# Editing a nanobody against a DUF1659 protein

The target, a DUF1659 domain-containing protein from Sphingomonadales: MSELSFKIGAFNAETRAVSVTFTSGEIVHKRDVNAVLKADGSYDKTATKARVEEVAMGVAHKIDAGVITAAPADPAPSDD

The starting nanobody: QVQLVESGGGSVQAGGSLRLSCAASGNTSSLHAMGWFRQGPGKEREGVASIFRTSGVAYYTDSVKGRFTISQDNAKNTIYLQMNSLKPEDTAMYFCAGGRREGIISTEPRNFAYWGRGTQVTVSS

Co-folded model of the target and the binder:
């Protein structure tokens, strides 16, 4: 891949996670990433961004290996 | 506006080492990533390594993995490229680059807004 972008959504206090969307060409991969919390339990935006950057390197590797791919353009018809 | 100044280039024999530095000045708060690119004789400019300023997470092109290490010292607004086990094919002009976009990993020069003037690395057999 020549480019991977990601966007971090809002912190969800019930799941203690952020929703992240990764995009590379036609590939759109969405996943939750566990947030990093401060000692008092509050959301640490900077440390969570750093964790998402580490996750992004893993996503880039999986795209290069063909584990994460774009959705098919036309689904195969079923027999019934 | 950001200025990038590379240093540390030179000539070495194959198997040798060099360490490049790139100091950033100006509105450095706008930088979210920094990286190294190179352009060899008769070749297009290619990405070598990049680093996220927030995490220090680094990305490398396959041809340099295990031989080159990018690092940063954010207190000095400086990145480094430690180049070990140099080969003649590493001969190139090496450029420091700075990216303003958050949340992007790229080997494409178009995604980097700021560029240094380059430093020459020459590896002889």

The site combined the target's N-terminal tail and strand, from Met1 to Ile8, with a helical face running from Thr46 to Asp64. The nanobody's CDR3 lay along the tail and strand, pairing backbone to backbone, while CDR2 rested against the helix. Numbering is sequential along each chain and follows no antibody scheme.

Each candidate was made from the best design so far, called the parent. All structures and binding outcomes here were computed, not measured.

## Candidate 1: H32N

H32N was predicted to be highly unfavorable for binding. His32, in CDR1, had only grazed the target's Lys49, yet with asparagine there the nanobody could not be placed reliably. So slight a contact does not explain the damage; perhaps the histidine supported the neighboring loops.

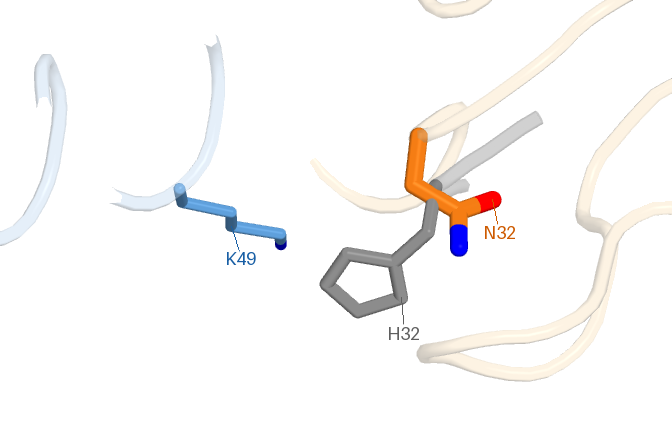
H32N near the target's Lys49, with the old side chain gray, the new one orange and target residues blue. Dashes in these pictures mark polar contacts in a single prediction; some don't hold up in repeat predictions, and the text doesn't count them.

## Candidate 2: G103A

After G103A, the nanobody was expected to hold the target far more loosely than the parent did. This CDR3 position kept its backbone hydrogen bond to the target's Phe6, and the alanine added close contact with that residue. However, the binder's Glu102 lost its salt bridge to target Lys49, and neighboring Ile104 left target Glu3. The added methyl may have shifted the loop.

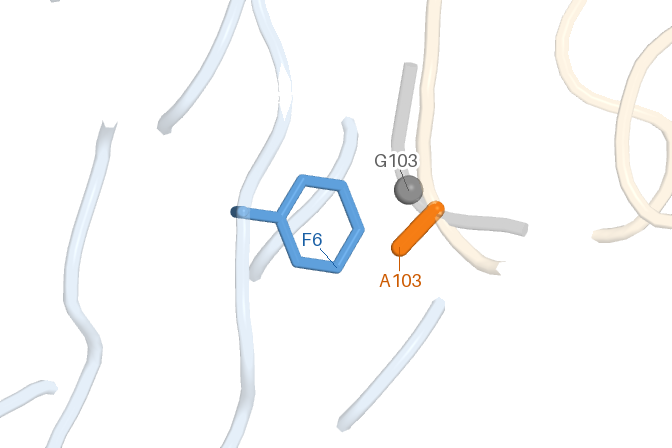
G103A beside the target's Phe6.

## Candidate 3: T107I

According to the model, T107I likely enhanced binding, and this candidate became the parent. Thr107 in CDR3 had hydrogen-bonded to the backbone of the target's Ser2, whereas isoleucine only brushed that residue. The binder's Ser106 also lost its bond to Ser2, and Ile104 its contact with target Glu3. These losses leave the improvement unexplained.

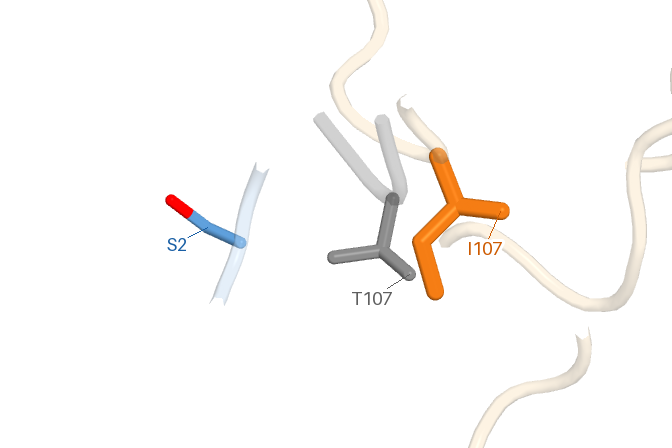
T107I next to the target's Ser2.

## Candidate 4: R110E

The R110E variant's modelled grip was looser than before. Arg110 in CDR3 had formed a salt bridge with the target's Glu3, while glutamate found no lasting partner, plausibly because like charges repel. The binder's Ile104 and Ile107 gained contacts near the target's N-terminus, but Ile105 drew away from target Leu4, Ala56 and Met57.

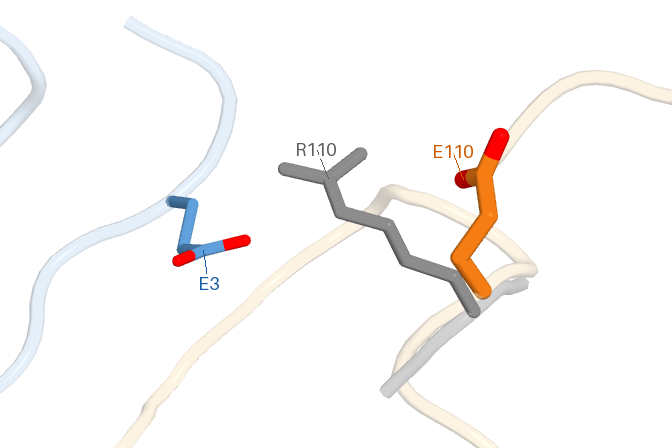
R110E with the target's Glu3.

## Candidate 5: F52Y

Against the parent, F52Y was about equivalent in predicted binding and was not kept. Phe52 in CDR2 had leaned on the target's Phe6 and Glu53, spanning strand and helix. Tyrosine made only glancing contact with Glu53, and the binder's Ser55 lost a backbone hydrogen bond to that glutamate. New contacts from the binder's Ile104 and Ile107 may have compensated.

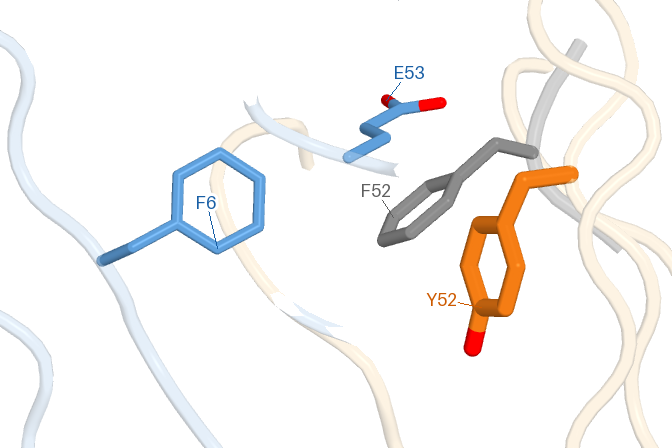
F52Y with the target's Phe6 and Glu53.

## Candidate 6: T54V and V57L

Together, T54V and V57L were computed to be strongly unfavorable. In CDR2, Val54 gave up threonine's contact with the target's Ala50, while Leu57 retained target Met57 but lost Glu54. The binder's Ser55 and Phe52 also lost contacts with target Glu53 and Phe6, respectively. The loop seemed less well seated on the helix, though neither edit could be blamed individually.

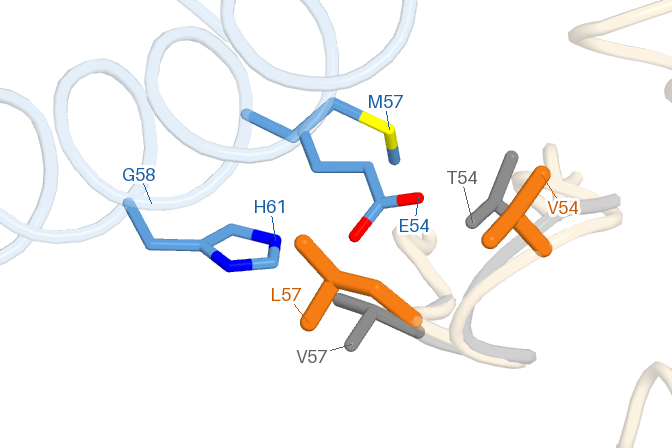
V57L and T54V, with the old binder laid onto the new pose, near the target's Glu54, Met57, Gly58 and His61.

## Candidate 7: A58V

With A58V, the nanobody was predicted to hold on more loosely than the parent. Alanine and valine alike scarcely reached the target's Met57, and the contact changes elsewhere were gains, so the interface offered no explanation. A branched side chain might have suited this part of CDR2 poorly.

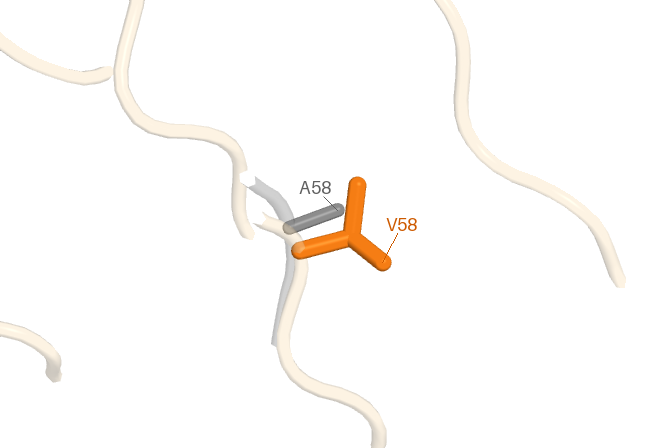
A58V, with no target residue close enough to be drawn.

## Candidate 8: I105L

The model suggested that I105L had little effect on binding, so the parent stayed. Ile105 in CDR3 had nestled among the target's Leu4, Ala56 and Met57. Leucine lost that packing but preserved the backbone hydrogen bond to Leu4, and the binder's Ser106 regained its bond to target Ser2. The exact shape of this hydrophobic side chain appeared negotiable.

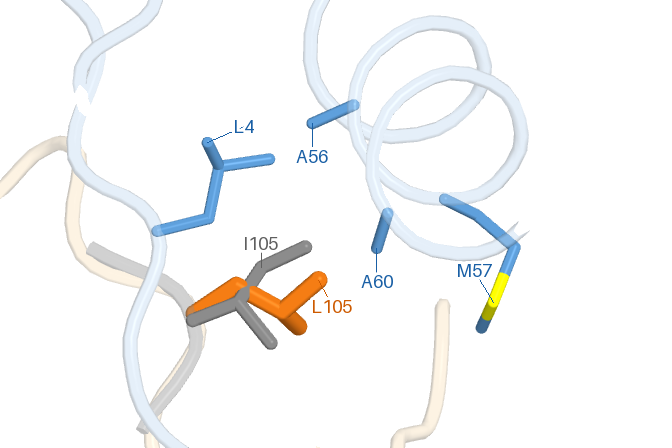
I105L among the target's Leu4, Ala56, Met57 and Ala60.

## Candidate 9: I105K

The I105K variant's predicted grip was far looser than before. Where isoleucine had met the target's Leu4, Ala56 and Met57, lysine left the complex without any trustworthy arrangement. Since leucine had been tolerated, the likely problem was the cost of bringing a charge into this nonpolar patch.

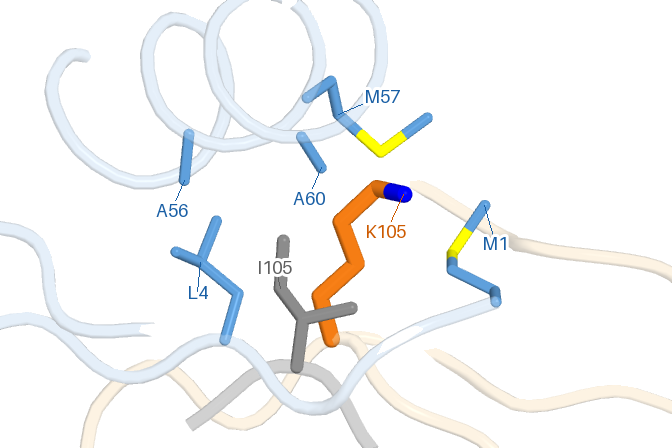
I105K with the target's Met1, Leu4, Ala56, Met57 and Ala60.

## Candidate 10: Y59K

Compared with the parent, Y59K gave weaker computed binding. Tyr59 in CDR2 had lain against the target's Met1 and Met57 and hydrogen-bonded to the Met1 backbone. Lysine merely skimmed target Met1 and Ser2. A flexible, charged chain was probably a poor substitute for a broad ring beside methionines.

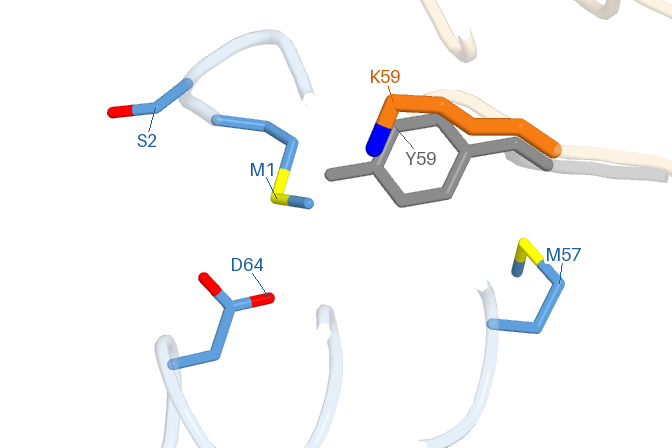
Y59K near the target's Met1, Ser2, Met57 and Asp64.

## Candidate 11: F52L and I105L

F52L with I105L was favorable in the predictions, and both edits were carried forward alongside T107I. Leu52 maintained phenylalanine's contacts with the target's Phe6 and Glu53. Leu105 again kept only its backbone bond to target Leu4, while the binder's Ser106 and Ile107 gained contacts with target Ser2.

I105L alone had been neutral on the same parent, which pointed to F52L, either by itself or in cooperation with Leu105. A smaller, nonaromatic side chain may have fitted more comfortably between strand and helix.

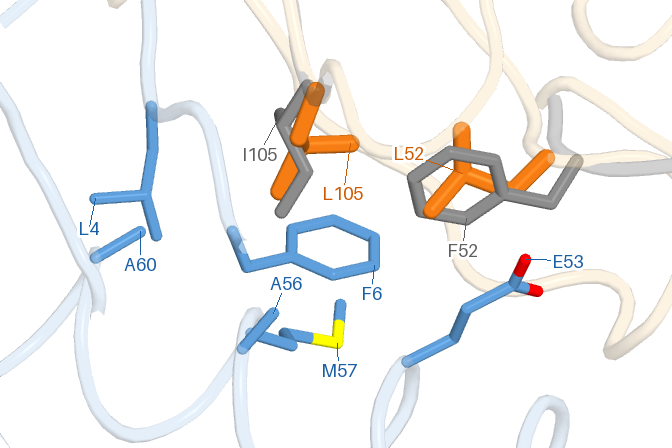
I105L and F52L with the target's Leu4, Phe6, Glu53, Ala56, Met57 and Ala60.

## Candidate 12: E102W

After E102W, the nanobody was expected to hold on about as tightly as its new parent, and the edit was dropped. Glu102's salt bridge to the target's Lys49 gave way to a tryptophan spread across target Phe6, Ile8, Lys49, Val52 and Glu53, with a hydrogen bond to Glu53. The broader contact may only have repaid the lost charge pair.

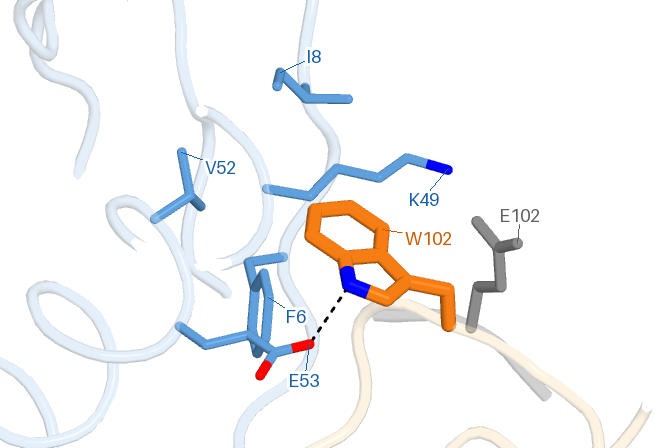
E102W against the target's Phe6, Ile8, Lys49, Val52 and Glu53.

## Candidate 13: E108D

By the model's account, E108D likely left binding unchanged, and the parent was retained. Glu108 in CDR3 had touched and hydrogen-bonded to the target's Ser2. The shorter aspartate sat near the like charge of target Glu3, and the binder's Arg110 lost its salt bridge there. Although Ile104 of the binder regained contact with Glu3, the contacts did not clearly explain this tolerance.

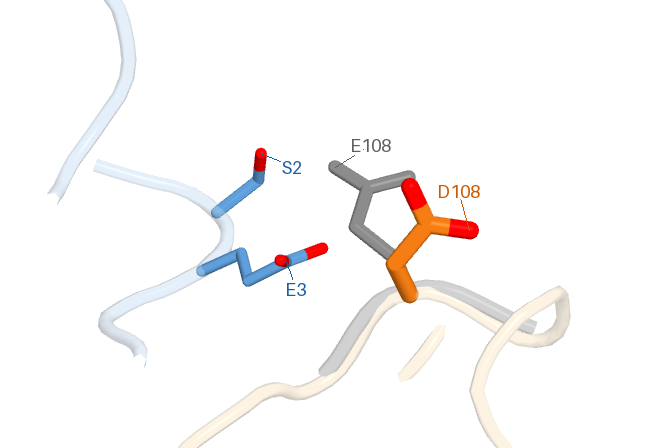
E108D beside the target's Ser2 and Glu3.

## Candidate 14: Y59F

The Y59F variant's computed grip was much the same as before, so tyrosine stayed. Removing the hydroxyl cost the hydrogen bonds to the target's Met1 backbone and Asp64, but the ring settled against target Met1, Ser2 and Met57. Taken with the lysine result, this suggested that the aromatic surface mattered more than the hydroxyl.

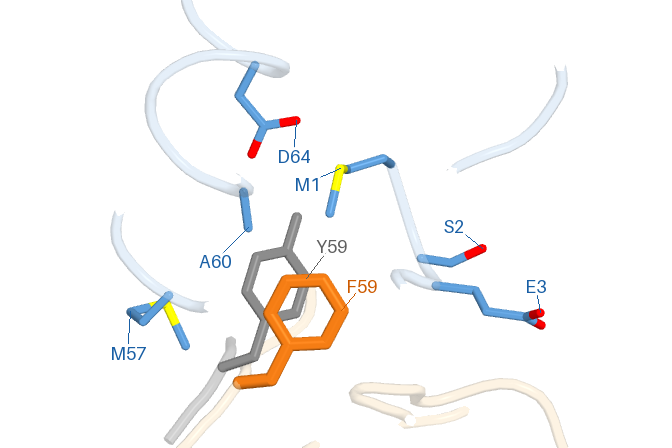
Y59F with the target's Met1, Ser2, Glu3, Met57, Ala60 and Asp64.

## Candidate 15: S106L and N111R

Relative to the parent, S106L with N111R was predicted to bind far more weakly. In CDR3, Leu106 exchanged serine's hydrogen bond to the target's Ser2 backbone for wider contact along Met1 to Glu3. Arg111 replaced asparagine's hydrogen bond to target Glu3 with a salt bridge. Meanwhile, the binder's Leu52 left target Phe6, and Tyr59 lost its bonds to target Met1 and Asp64. Added bulk may have disturbed the overall fit, but the edits' effects could not be separated.

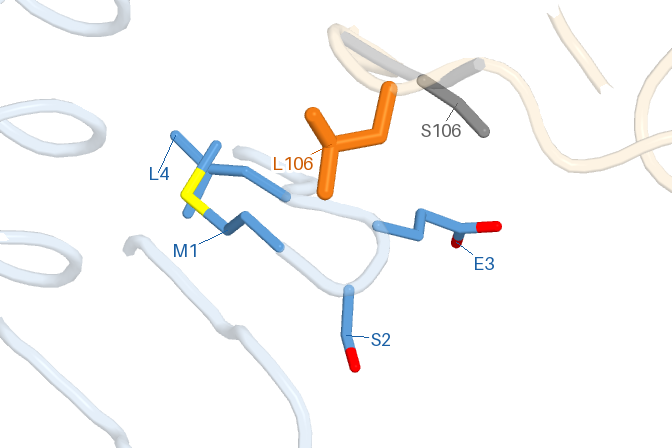
S106L alongside the target's Met1, Ser2, Glu3 and Leu4.

## Candidate 16: S106N

S106N was modelled as very unfavorable for binding. Asparagine hydrogen-bonded to the target's Glu3 instead of the Ser2 backbone, and the binder's Ile107 lost its backbone pairing with Ser2. As in the previous candidate, Leu52 and Tyr59 lost contacts with target Phe6 and Asp64, respectively. Position 106 apparently had little room for anything larger than serine.

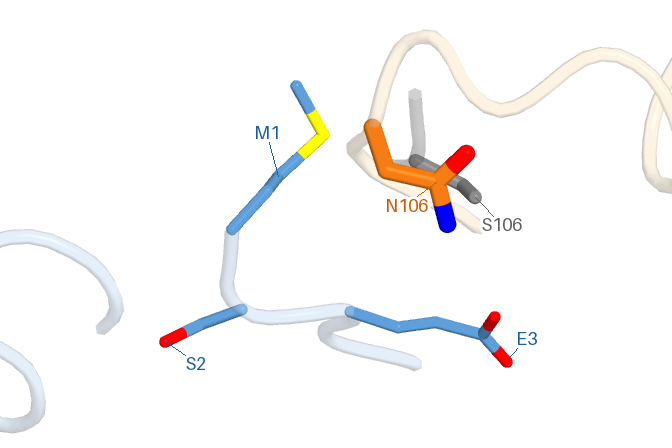
S106N alongside the target's Met1, Ser2 and Glu3.

## Candidate 17: A58I and R110Y

After A58I and R110Y, the nanobody's predicted hold was far looser than the parent's. Ile58 lost alanine's faint contact with the target's Met57, and Tyr110 traded arginine's salt bridge to target Glu3 for a hydrogen bond and packing. CDR2 also lost contacts with target Phe6, Lys49 and Met1. The earlier A58V result made branching at position 58 a suspect, but neither edit was tested alone.

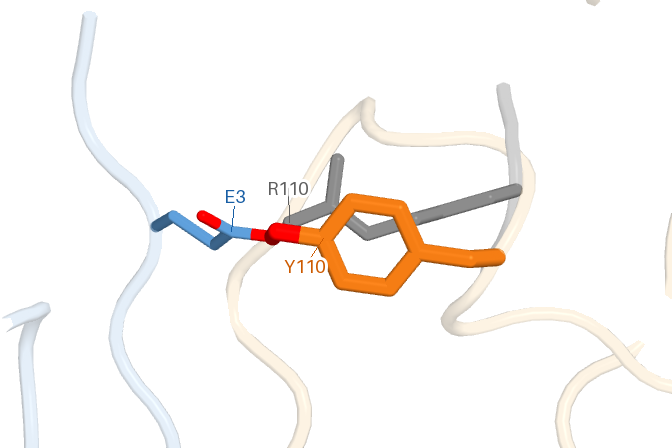
R110Y next to the target's Glu3.

## Candidate 18: R110H

The model indicated that R110H probably made little difference to binding, and arginine was kept. Histidine offered the target's Glu3 a hydrogen bond in place of the salt bridge. A full positive charge therefore seemed dispensable here, although a negative one had fared poorly.

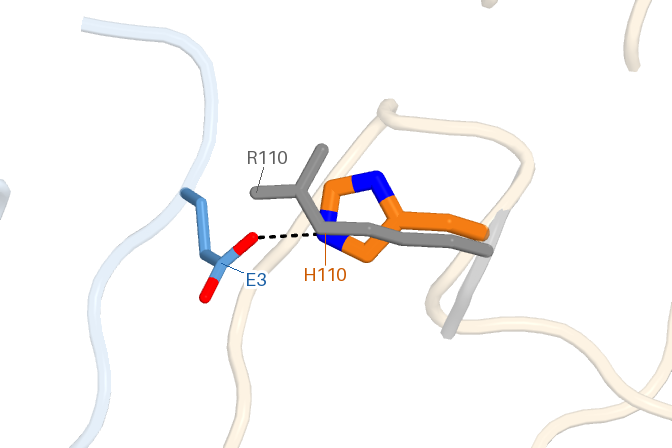
R110H with the target's Glu3.

## Candidate 19: G103N

The G103N variant's predicted grip was tighter than before, and the edit was kept. Asn103 preserved glycine's backbone bond to the target's Phe6 and also rested against that residue. The binder's framework Lys65 gained a salt bridge to target Asp64, and Ile104 met target Ser5, although Leu52, Thr54 and Ser106 of the binder lost contacts.

Alanine had also touched Phe6, on an earlier parent, so that contact alone could not explain the gain. One possibly relevant difference was that the binder's Glu102 kept its salt bridge this time.

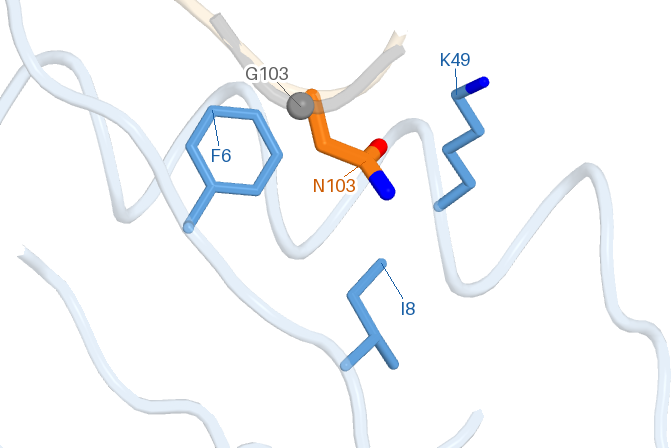
G103N near the target's Phe6, Ile8 and Lys49.

## The final design

The best design was candidate 19: QVQLVESGGGSVQAGGSLRLSCAASGNTSSLHAMGWFRQGPGKEREGVASILRTSGVAYYTDSVKGRFTISQDNAKNTIYLQMNSLKPEDTAMYFCAGGRRENILSIEPRNFAYWGRGTQVTVSS

It carried F52L, G103N, I105L and T107I. Its predicted binding was far better than that of the starting nanobody, and its interface was modelled with confidence.

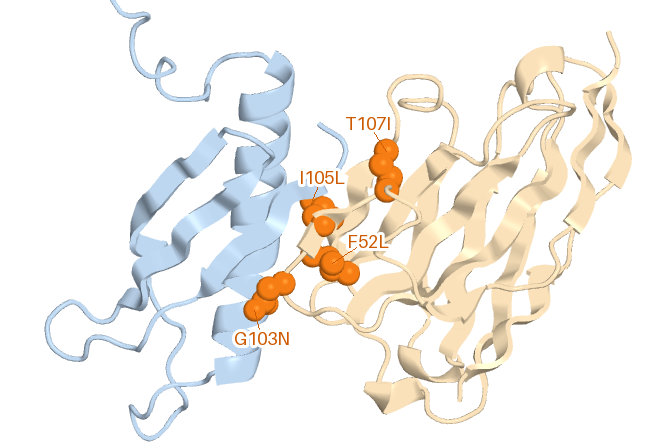
The whole final complex, with the target pale blue, the binder pale orange and the side chains that differ from the start as orange spheres.

## What this target wants from a binder

Along the target's N-terminal segment, the predictions favored a CDR3 whose positions 103, 105 and 107 paired with the backbone of target Phe6, Leu4 and Ser2. The preferred side chains were asparagine at 103, leucine or isoleucine at 105, a small serine at 106 and isoleucine at 107. Target Glu3 was well served by arginine or histidine at binder position 110, and Lys49 by glutamate at 102, where tryptophan did about as well.

On the helix, the predictions favored a CDR2 with leucine at 52, at least alongside Leu105, an aromatic ring at 59 and a small alanine at 58. The binder's Thr54, Ser55 and Val57 covered the target's face from Ala50 to Met57.

The predictions argued against lysine at binder positions 105 or 59, glutamate at 110, larger residues at 106 or 58, alanine at 103, asparagine at 32, and the pairing of T54V with V57L. Extra local contacts were a poor guide by themselves, since several candidates that gained them lost others elsewhere and were predicted to bind more weakly.